# Fitting an antibody to ribonuclease VapC9

The starting design is an antibody Fv that lays its long CDR-H3 loop along a strand of ribonuclease VapC9, with CDR-H1 against a helix and CDR-L2 near the target's N-terminus.

Target: MTYAILDTNFILSCIRKKIDFFNDIKMMGLKIIIPIQVLDEVRRLSMTAKGKFKDEARLALSLMEKNEFKRVDLYMKNVDNGIVKIAEDNRSYIVATLDREIKNKIKNRKLVIRGEKELEIV

Starting design: VH: EVQLVESGGGLVQPGGSLRLSCVASGLTFGIYALSWVRQAPGKGLEWVSAISGDGSSTYYSDSVKGRFTISRDSSMNTLYLQMDSLRVEDTAVYFCARHSPVLYDKYGIITIYIKYWGQGTLVTVSS VL: QSVVTQPPSVSAAPGQKVTISCSGGSFSVGDGFVSWYQQLPGTAPKLLIYDNDDRASGIPDRFSGSKSGTSATLDITGLQTGDEADYYCGTLDYSTLRWVFGGGTKLTVL

This is the structural model for those sequences.
Amino acid sequence: MTYAILDTNFILSCIRKKIDFFNDIKMMGLKIIIPIQVLDEVRRLSMTAKGKFKDEARLALSLMEKNEFKRVDLYMKNVDNGIVKIAEDNRSYIVATLDREIKNKIKNRKLVIRGEKELEIV
Amino acid sequence: EVQLVESGGGLVQPGGSLRLSCVASGLTFGIYALSWVRQAPGKGLEWVSAISGDGSSTYYSDSVKGRFTISRDSSMNTLYLQMDSLRVEDTAVYFCARHSPVLYDKYGIITIYIKYWGQGTLVTVSS
Amino acid sequence: QSVVTQPPSVSAAPGQKVTISCSGGSFSVGDGFVSWYQQLPGTAPKLLIYDNDDRASGIPDRFSGSKSGTSATLDITGLQTGDEADYYCGTLDYSTLRWVFGGGTKLTVL
């Protein structure tokens, strides 16, 4: 009961707001899962996005190189649907997402950004 | 509520065959690896066979390889074990098991464990 | 081929501590992640510990796991008579991708 699974928008929003989510999630007593499909999306953005978004993706990859996390294959191209499915099958996973549609489809606890700098489990 | 229910056990003579089934309710077998684990009377747990989440890879202990065949049917949420050329030493309670999601670290080392267990079905191989 | 070794039995009085070891071969406990299972008499096993030291949901903190080198350990403190069971460690052998259990440890609470 110690895993938070992260989506792409959560990661990039933390980078944008200068939240050290690896450290903050660890301090909450949680371990991190990042889907392979989310990693692929961040890698794609680091090569193809413009300006600030490219820099944010590159910083995310740099932080991932320096930090420990687990990877999972969702076996789905659609990341949102894959996260909903794995969350439904693993009710103990906390889901770190900003997407209201995902939040409304699952019963799992959610990890959210409050204000500018805080992570909260809801 | 999560349940794994095994069936198909019974008494069979050496050289005979049985097919075990396991049906899940309250969860999907989905993308998760599944195992059969057996326990002979008075003995410890012995892993028998596993099948990957997408069914593409199967694994067998040396004691059953060539005699047992694991399969799954995702539309029926069911796991099977076909047991052929049965021997007296195959006598055991057979448990269905669903693993956790397969997680990988940065070196590709897999973290996996058995999260759900069935209650078992008894197979007795005797003349 | 993969062998994972546990002591066949341990015992202690109520309220005491026991330690159950799990020693593996070169590709099992050493580089891998160990889980622990409790089997009460006449029942199916249940998960206690996963990923070496993480407690499963509903497992009290008097159960704890650890790993050092090629040896994993399950510690049980504040022993209760209801802890009397068989305990198994399990792990994936990374050279074959096959699961392996330890031989099991019978805990007696005297």

Heavy and light chain residues carry H: and L:, target residues have no prefix, and numbering runs sequentially along each chain. Every structure and binding outcome here is computed, and nothing has been measured.

H:L103 nestles among Y3, I33, K70 and V72, H:Y104 pairs backbone to backbone with R71, and H:K106 forms a salt bridge with E68. H:P101 rests against I86, N90 and Y93, while H:Y32 hydrogen-bonds to D89 and N90. Each variant is compared with the incumbent, the best design so far.

## CDR-L2 and the middle of CDR-H3

Does a variant with L:D51Y, L:R55T and L:S57G outperform the starting design? No, it is predicted to bind far worse. In CDR-L2, L:D51 hydrogen-bonds to Y3, L:R55 grazes M1 and L:S57 has no steady partner. The variant cannot be placed reliably. Losing the Y3 bond is a plausible cause, though no mutation is isolated.

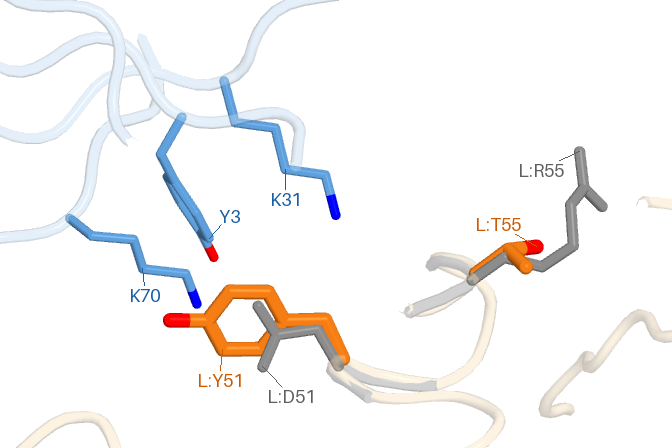
L:D51Y and L:R55T overlaid on the earlier pose near Y3, K31 and K70, with old side chains gray, new ones orange and target residues blue. Each close-up shows one of several predicted models, with close polar atoms joined by dashes; a bond that most other predictions lack is treated as absent in the text.

Do H:L103V and L:D51T leave binding intact? No, predicted binding falls steeply. The shorter valine may underfill the leucine's niche between Y3, I33, K70 and V72, and threonine may not reach Y3 as aspartate does. With no dependable pose, either could be responsible.

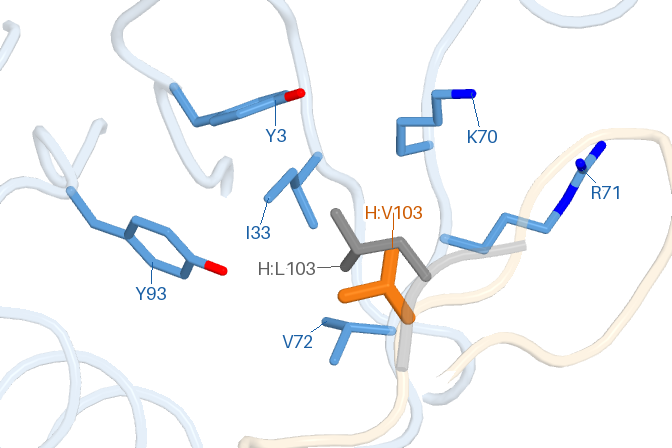
H:L103V among Y3, I33, K70 and V72.

What do H:Y104S, H:D105E and L:D53W do to the interaction? They loosen it greatly in the prediction, leaving the pose uncertain. Serine removes the ring lying against R71, glutamate lengthens a residue that skims F69, K70 and R71, and tryptophan adds bulk at a CDR-L2 position without steady contact. The damage cannot be divided among them here.

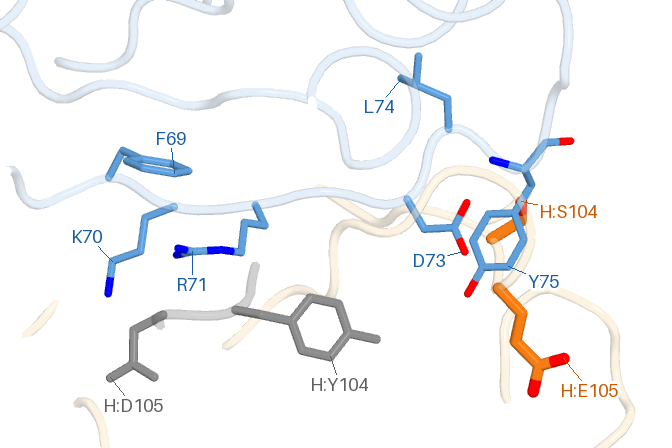
H:D105E and H:Y104S overlaid on the earlier pose beside F69, K70 and R71.

Does H:V102A improve, impair or maintain binding? It likely improves it, and this variant becomes the incumbent. Alanine only brushes R71 and V72, as valine does. Elsewhere, H:T111 gains a hydrogen bond to K70 and H:I31 reaches L74, while H:P101 leaves Y93. The smaller side chain may let the loop settle differently.

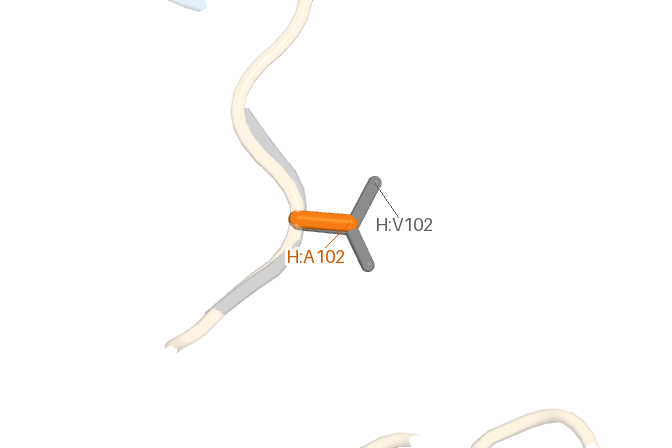
H:V102A, with no target residue close enough to be drawn.

Does the antibody bind better with H:D105E alone? No, it is expected to bind far worse, and no convincing pose emerges. Aspartate's light touch on F69, K70 and R71 does not explain this. Glutamate keeps the charge, so its extra length may disturb the loop, which could also account for the earlier variant containing it.

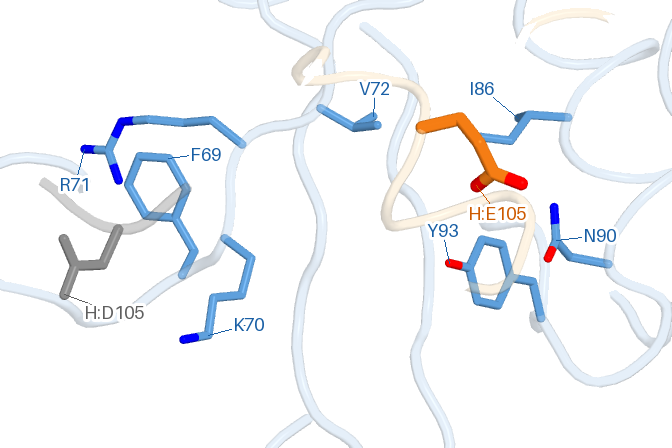
H:D105E overlaid on the earlier pose near F69, K70 and R71.

## CDR-H1 and CDR-L1

Do H:L34N and L:D31A make a stronger binder, a weaker one, or no change? No appreciable change is predicted. Neither position, in CDR-H1 and CDR-L1 respectively, holds the target before or after. H:I31 slips off L74 at no evident cost, and the incumbent stays.

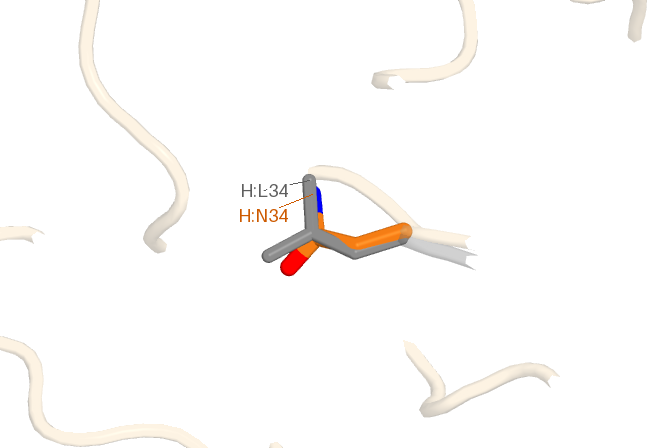
H:L34N, with no target residue near enough to appear.

Does H:T28K outperform the incumbent? No, it underperforms in the model. This CDR-H1 threonine lightly meets K85 and D89 on the helix, whereas lysine finds no steady partner. Its long, positive side chain may be unwelcome beside K85.

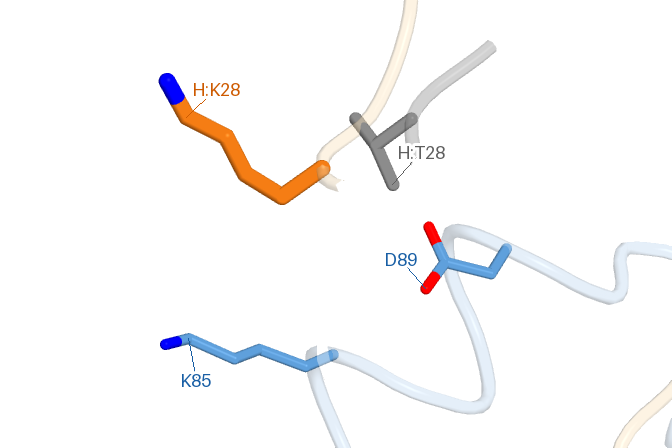
H:T28K beside K85 and D89.

## CDR-H3 around K70 and R71

Does H:T111D leave binding intact? Yes, predicted binding is essentially untouched, so the incumbent remains. Threonine's hydrogen bond to K70 becomes a salt bridge, and L:D51 gains salt bridges to K31 and K70, while H:I31 loses L74. Burying charges costs contact with water, which may cancel the benefit.

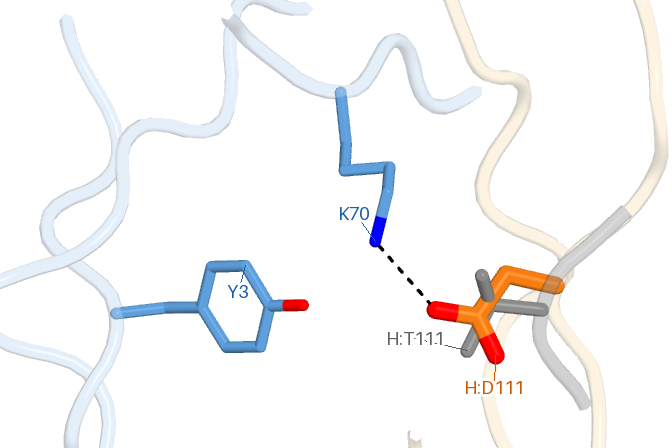
H:T111D near Y3 and K70.

What does combining H:G108N with H:T111D do? It tightens the modelled interaction, and both are carried forward. Asparagine hydrogen-bonds to R71, where glycine has no steady contact. H:D111 lies against K70 and pairs with its charge. H:D105 adds a backbone hydrogen bond to R71, L:F33 meets K70, and L:D51 bridges to K31. Since H:T111D alone is neutral, the asparagine appears to make the difference, though it may need the aspartate.

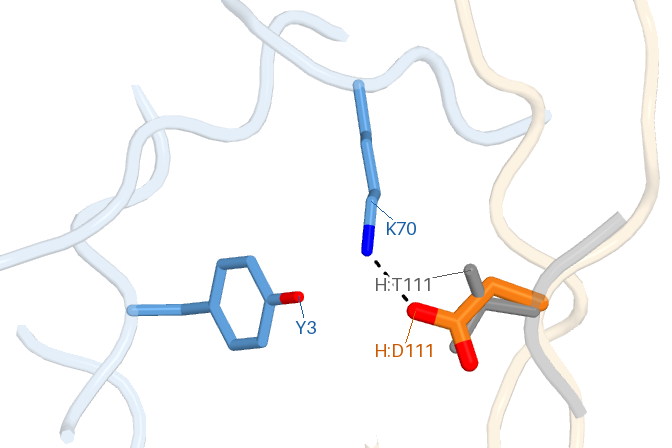
H:T111D, from the double mutant, with Y3 and K70.

## The patch around Y75

Do H:I31Y, H:L34N and H:D54S improve, impair or maintain binding? They likely improve it, and all three enter the incumbent. In CDR-H1, isoleucine covers Y75, while the larger tyrosine spreads across Y75, M76 and K85. H:S54 in CDR-H2 touches Y75 just as aspartate does, and H:N34 stays out of contact. The broad ring is an appealing explanation, but it is not tested alone.

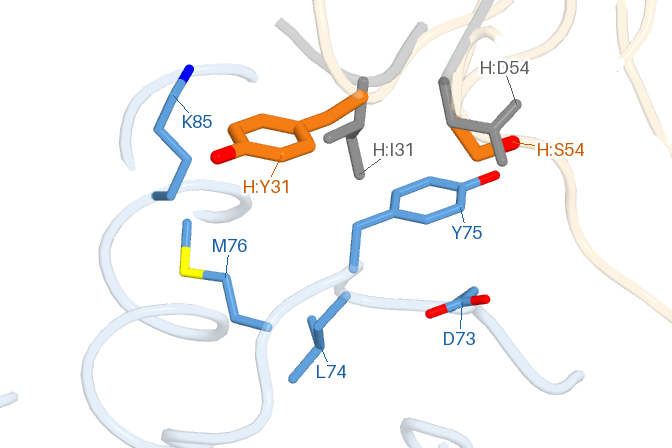
H:I31Y and H:D54S near Y75, M76 and K85.

## Across both chains

Does the antibody bind better with H:Y31L, H:K106R and L:D51Y? No, computed binding is far worse, with no trustworthy pose. Leucine replaces the ring over Y75, M76 and K85, arginine alters E68's salt-bridge partner, and tyrosine removes the carboxylate serving Y3 and K31. Every variant replacing L:D51 fares badly, though always alongside other mutations.

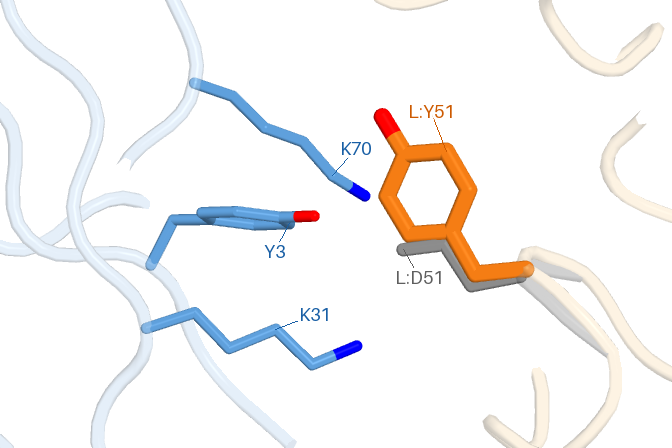
L:D51Y overlaid on the earlier pose near Y3, K31 and K70.

Do H:T28W, H:Y104W and L:D54V give stronger, weaker or unchanged binding? Much weaker binding is predicted, and the pose is unresolved. In the incumbent, H:T28 hydrogen-bonds to K85, H:Y104 lies along R71, and L:D54 holds M1 and forms a salt bridge with K31. The tryptophans may crowd their sites, and valine cannot pair with a charge, but their separate effects are unknown.

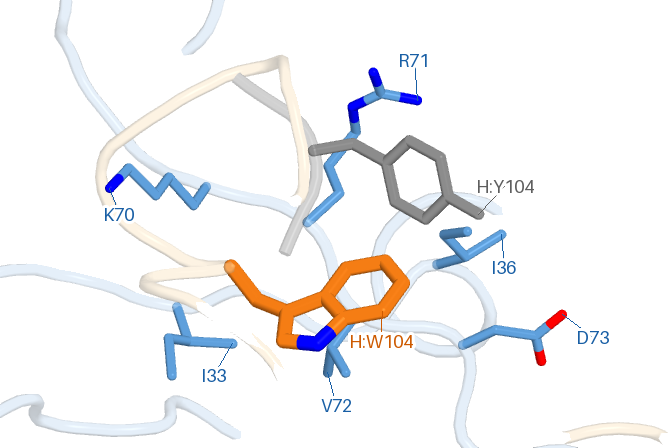
H:Y104W overlaid on the earlier pose beside K70, R71 and V72.

## Facing Y75 and R71

Does a variant with H:Y31R, H:N108G and L:Y94Q outperform the incumbent? No, predicted performance is on par, and it is not adopted. Arginine keeps Y75 and K85, gives up M76 and adds a salt bridge to D89. Glycine loses the R71 hydrogen bond, and the CDR-L3 position stays out of contact. H:P101 also leaves I86, and H:K115 loses its bond to N90. The new salt bridge may offset these losses.

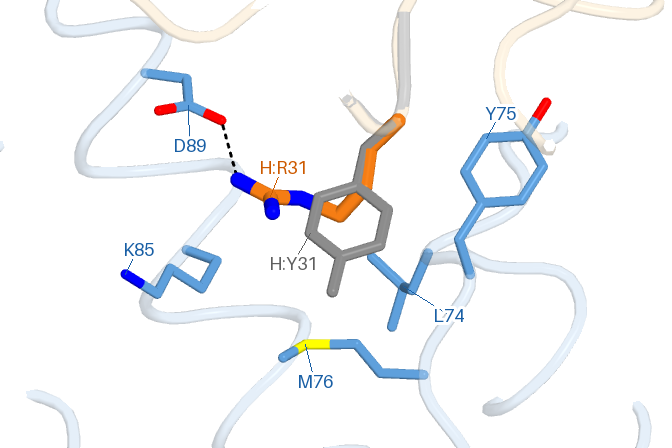
H:Y31R near Y75, M76, K85 and D89.

Do H:Y31I, H:N108G and L:L92A leave binding intact? No, they are expected to impair it. Isoleucine touches Y75 and K85 but misses M76, with no compensating salt bridge. Glycine drops the bond to R71, H:D105 loses its own, and H:D111 no longer nestles against K70. The CDR-L3 position touches nothing steadily either way. Thinner contact at both patches probably explains the decline.

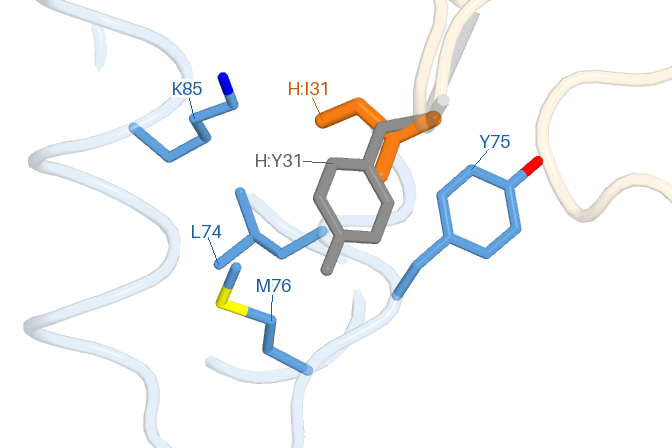
H:Y31I near Y75, M76 and K85.

What do H:T28N, H:Y31I and H:N108G do to the interaction? They loosen it sharply in the model. The same losses appear at M76, R71 and K70, and asparagine now leans on K85 without threonine's hydrogen bond. That may explain the steeper fall, although this variant also differs from the previous one in keeping L:L92.

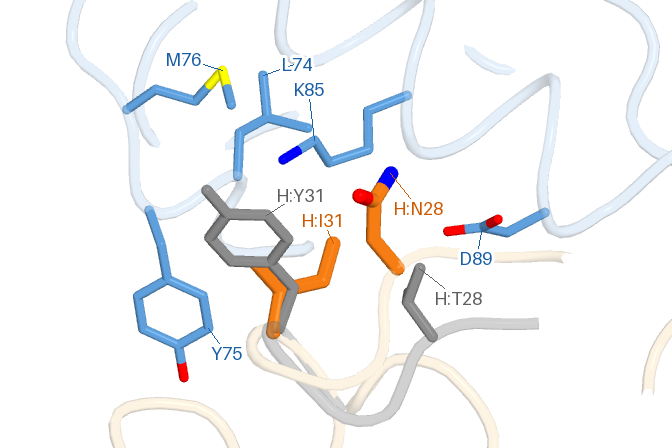
H:Y31I and H:T28N near Y75, K85 and D89.

## What VapC9 wants from a binder

The best design carries H:I31Y, H:L34N, H:D54S, H:V102A, H:G108N and H:T111D. It has a confidently modelled interface and is predicted to bind far better than the start.

Final design: VH: EVQLVESGGGLVQPGGSLRLSCVASGLTFGYYANSWVRQAPGKGLEWVSAISGSGSSTYYSDSVKGRFTISRDSSMNTLYLQMDSLRVEDTAVYFCARHSPALYDKYNIIDIYIKYWGQGTLVTVSS VL: QSVVTQPPSVSAAPGQKVTISCSGGSFSVGDGFVSWYQQLPGTAPKLLIYDNDDRASGIPDRFSGSKSGTSATLDITGLQTGDEADYYCGTLDYSTLRWVFGGGTKLTVL

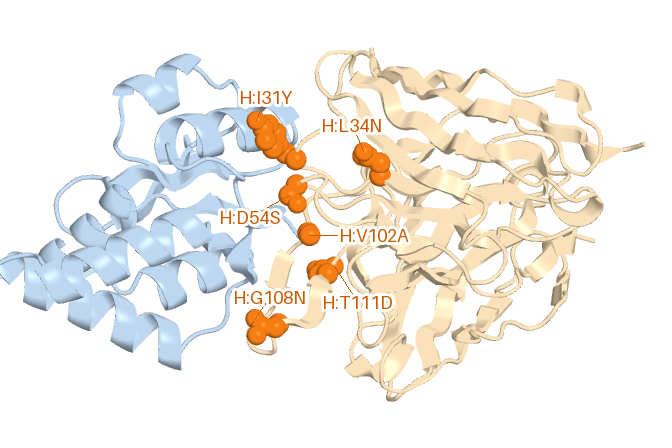
The final complex, with the target pale blue, the binder pale orange and side chains that differ from the start as orange spheres.

The predictions favor a CDR-H3 fitted closely to the K70–V72 strand: small H:A102, hydrophobic H:L103, aromatic H:Y104 and short, acidic H:D105. They also favor H:N108 hydrogen-bonding to R71, together with H:D111 opposite K70, while H:K106 pairs with E68.

On one flank, they favor a broad side chain at H:31 over Y75 and K85, with tyrosine preferred and arginine a possible alternative. Small, polar H:T28 meets K85, and H:Y32 holds D89 and N90. On the other flank, acidic L:D51 and L:D54 suit K31 while bonding to Y3 and M1 respectively.

The clearest things to avoid are glutamate at H:105 and lysine at H:28, each predicted to hurt by itself. Replacing H:L103, H:Y104 or the aspartates L:D51 and L:D54 also looks risky, though that evidence comes only from combined mutations.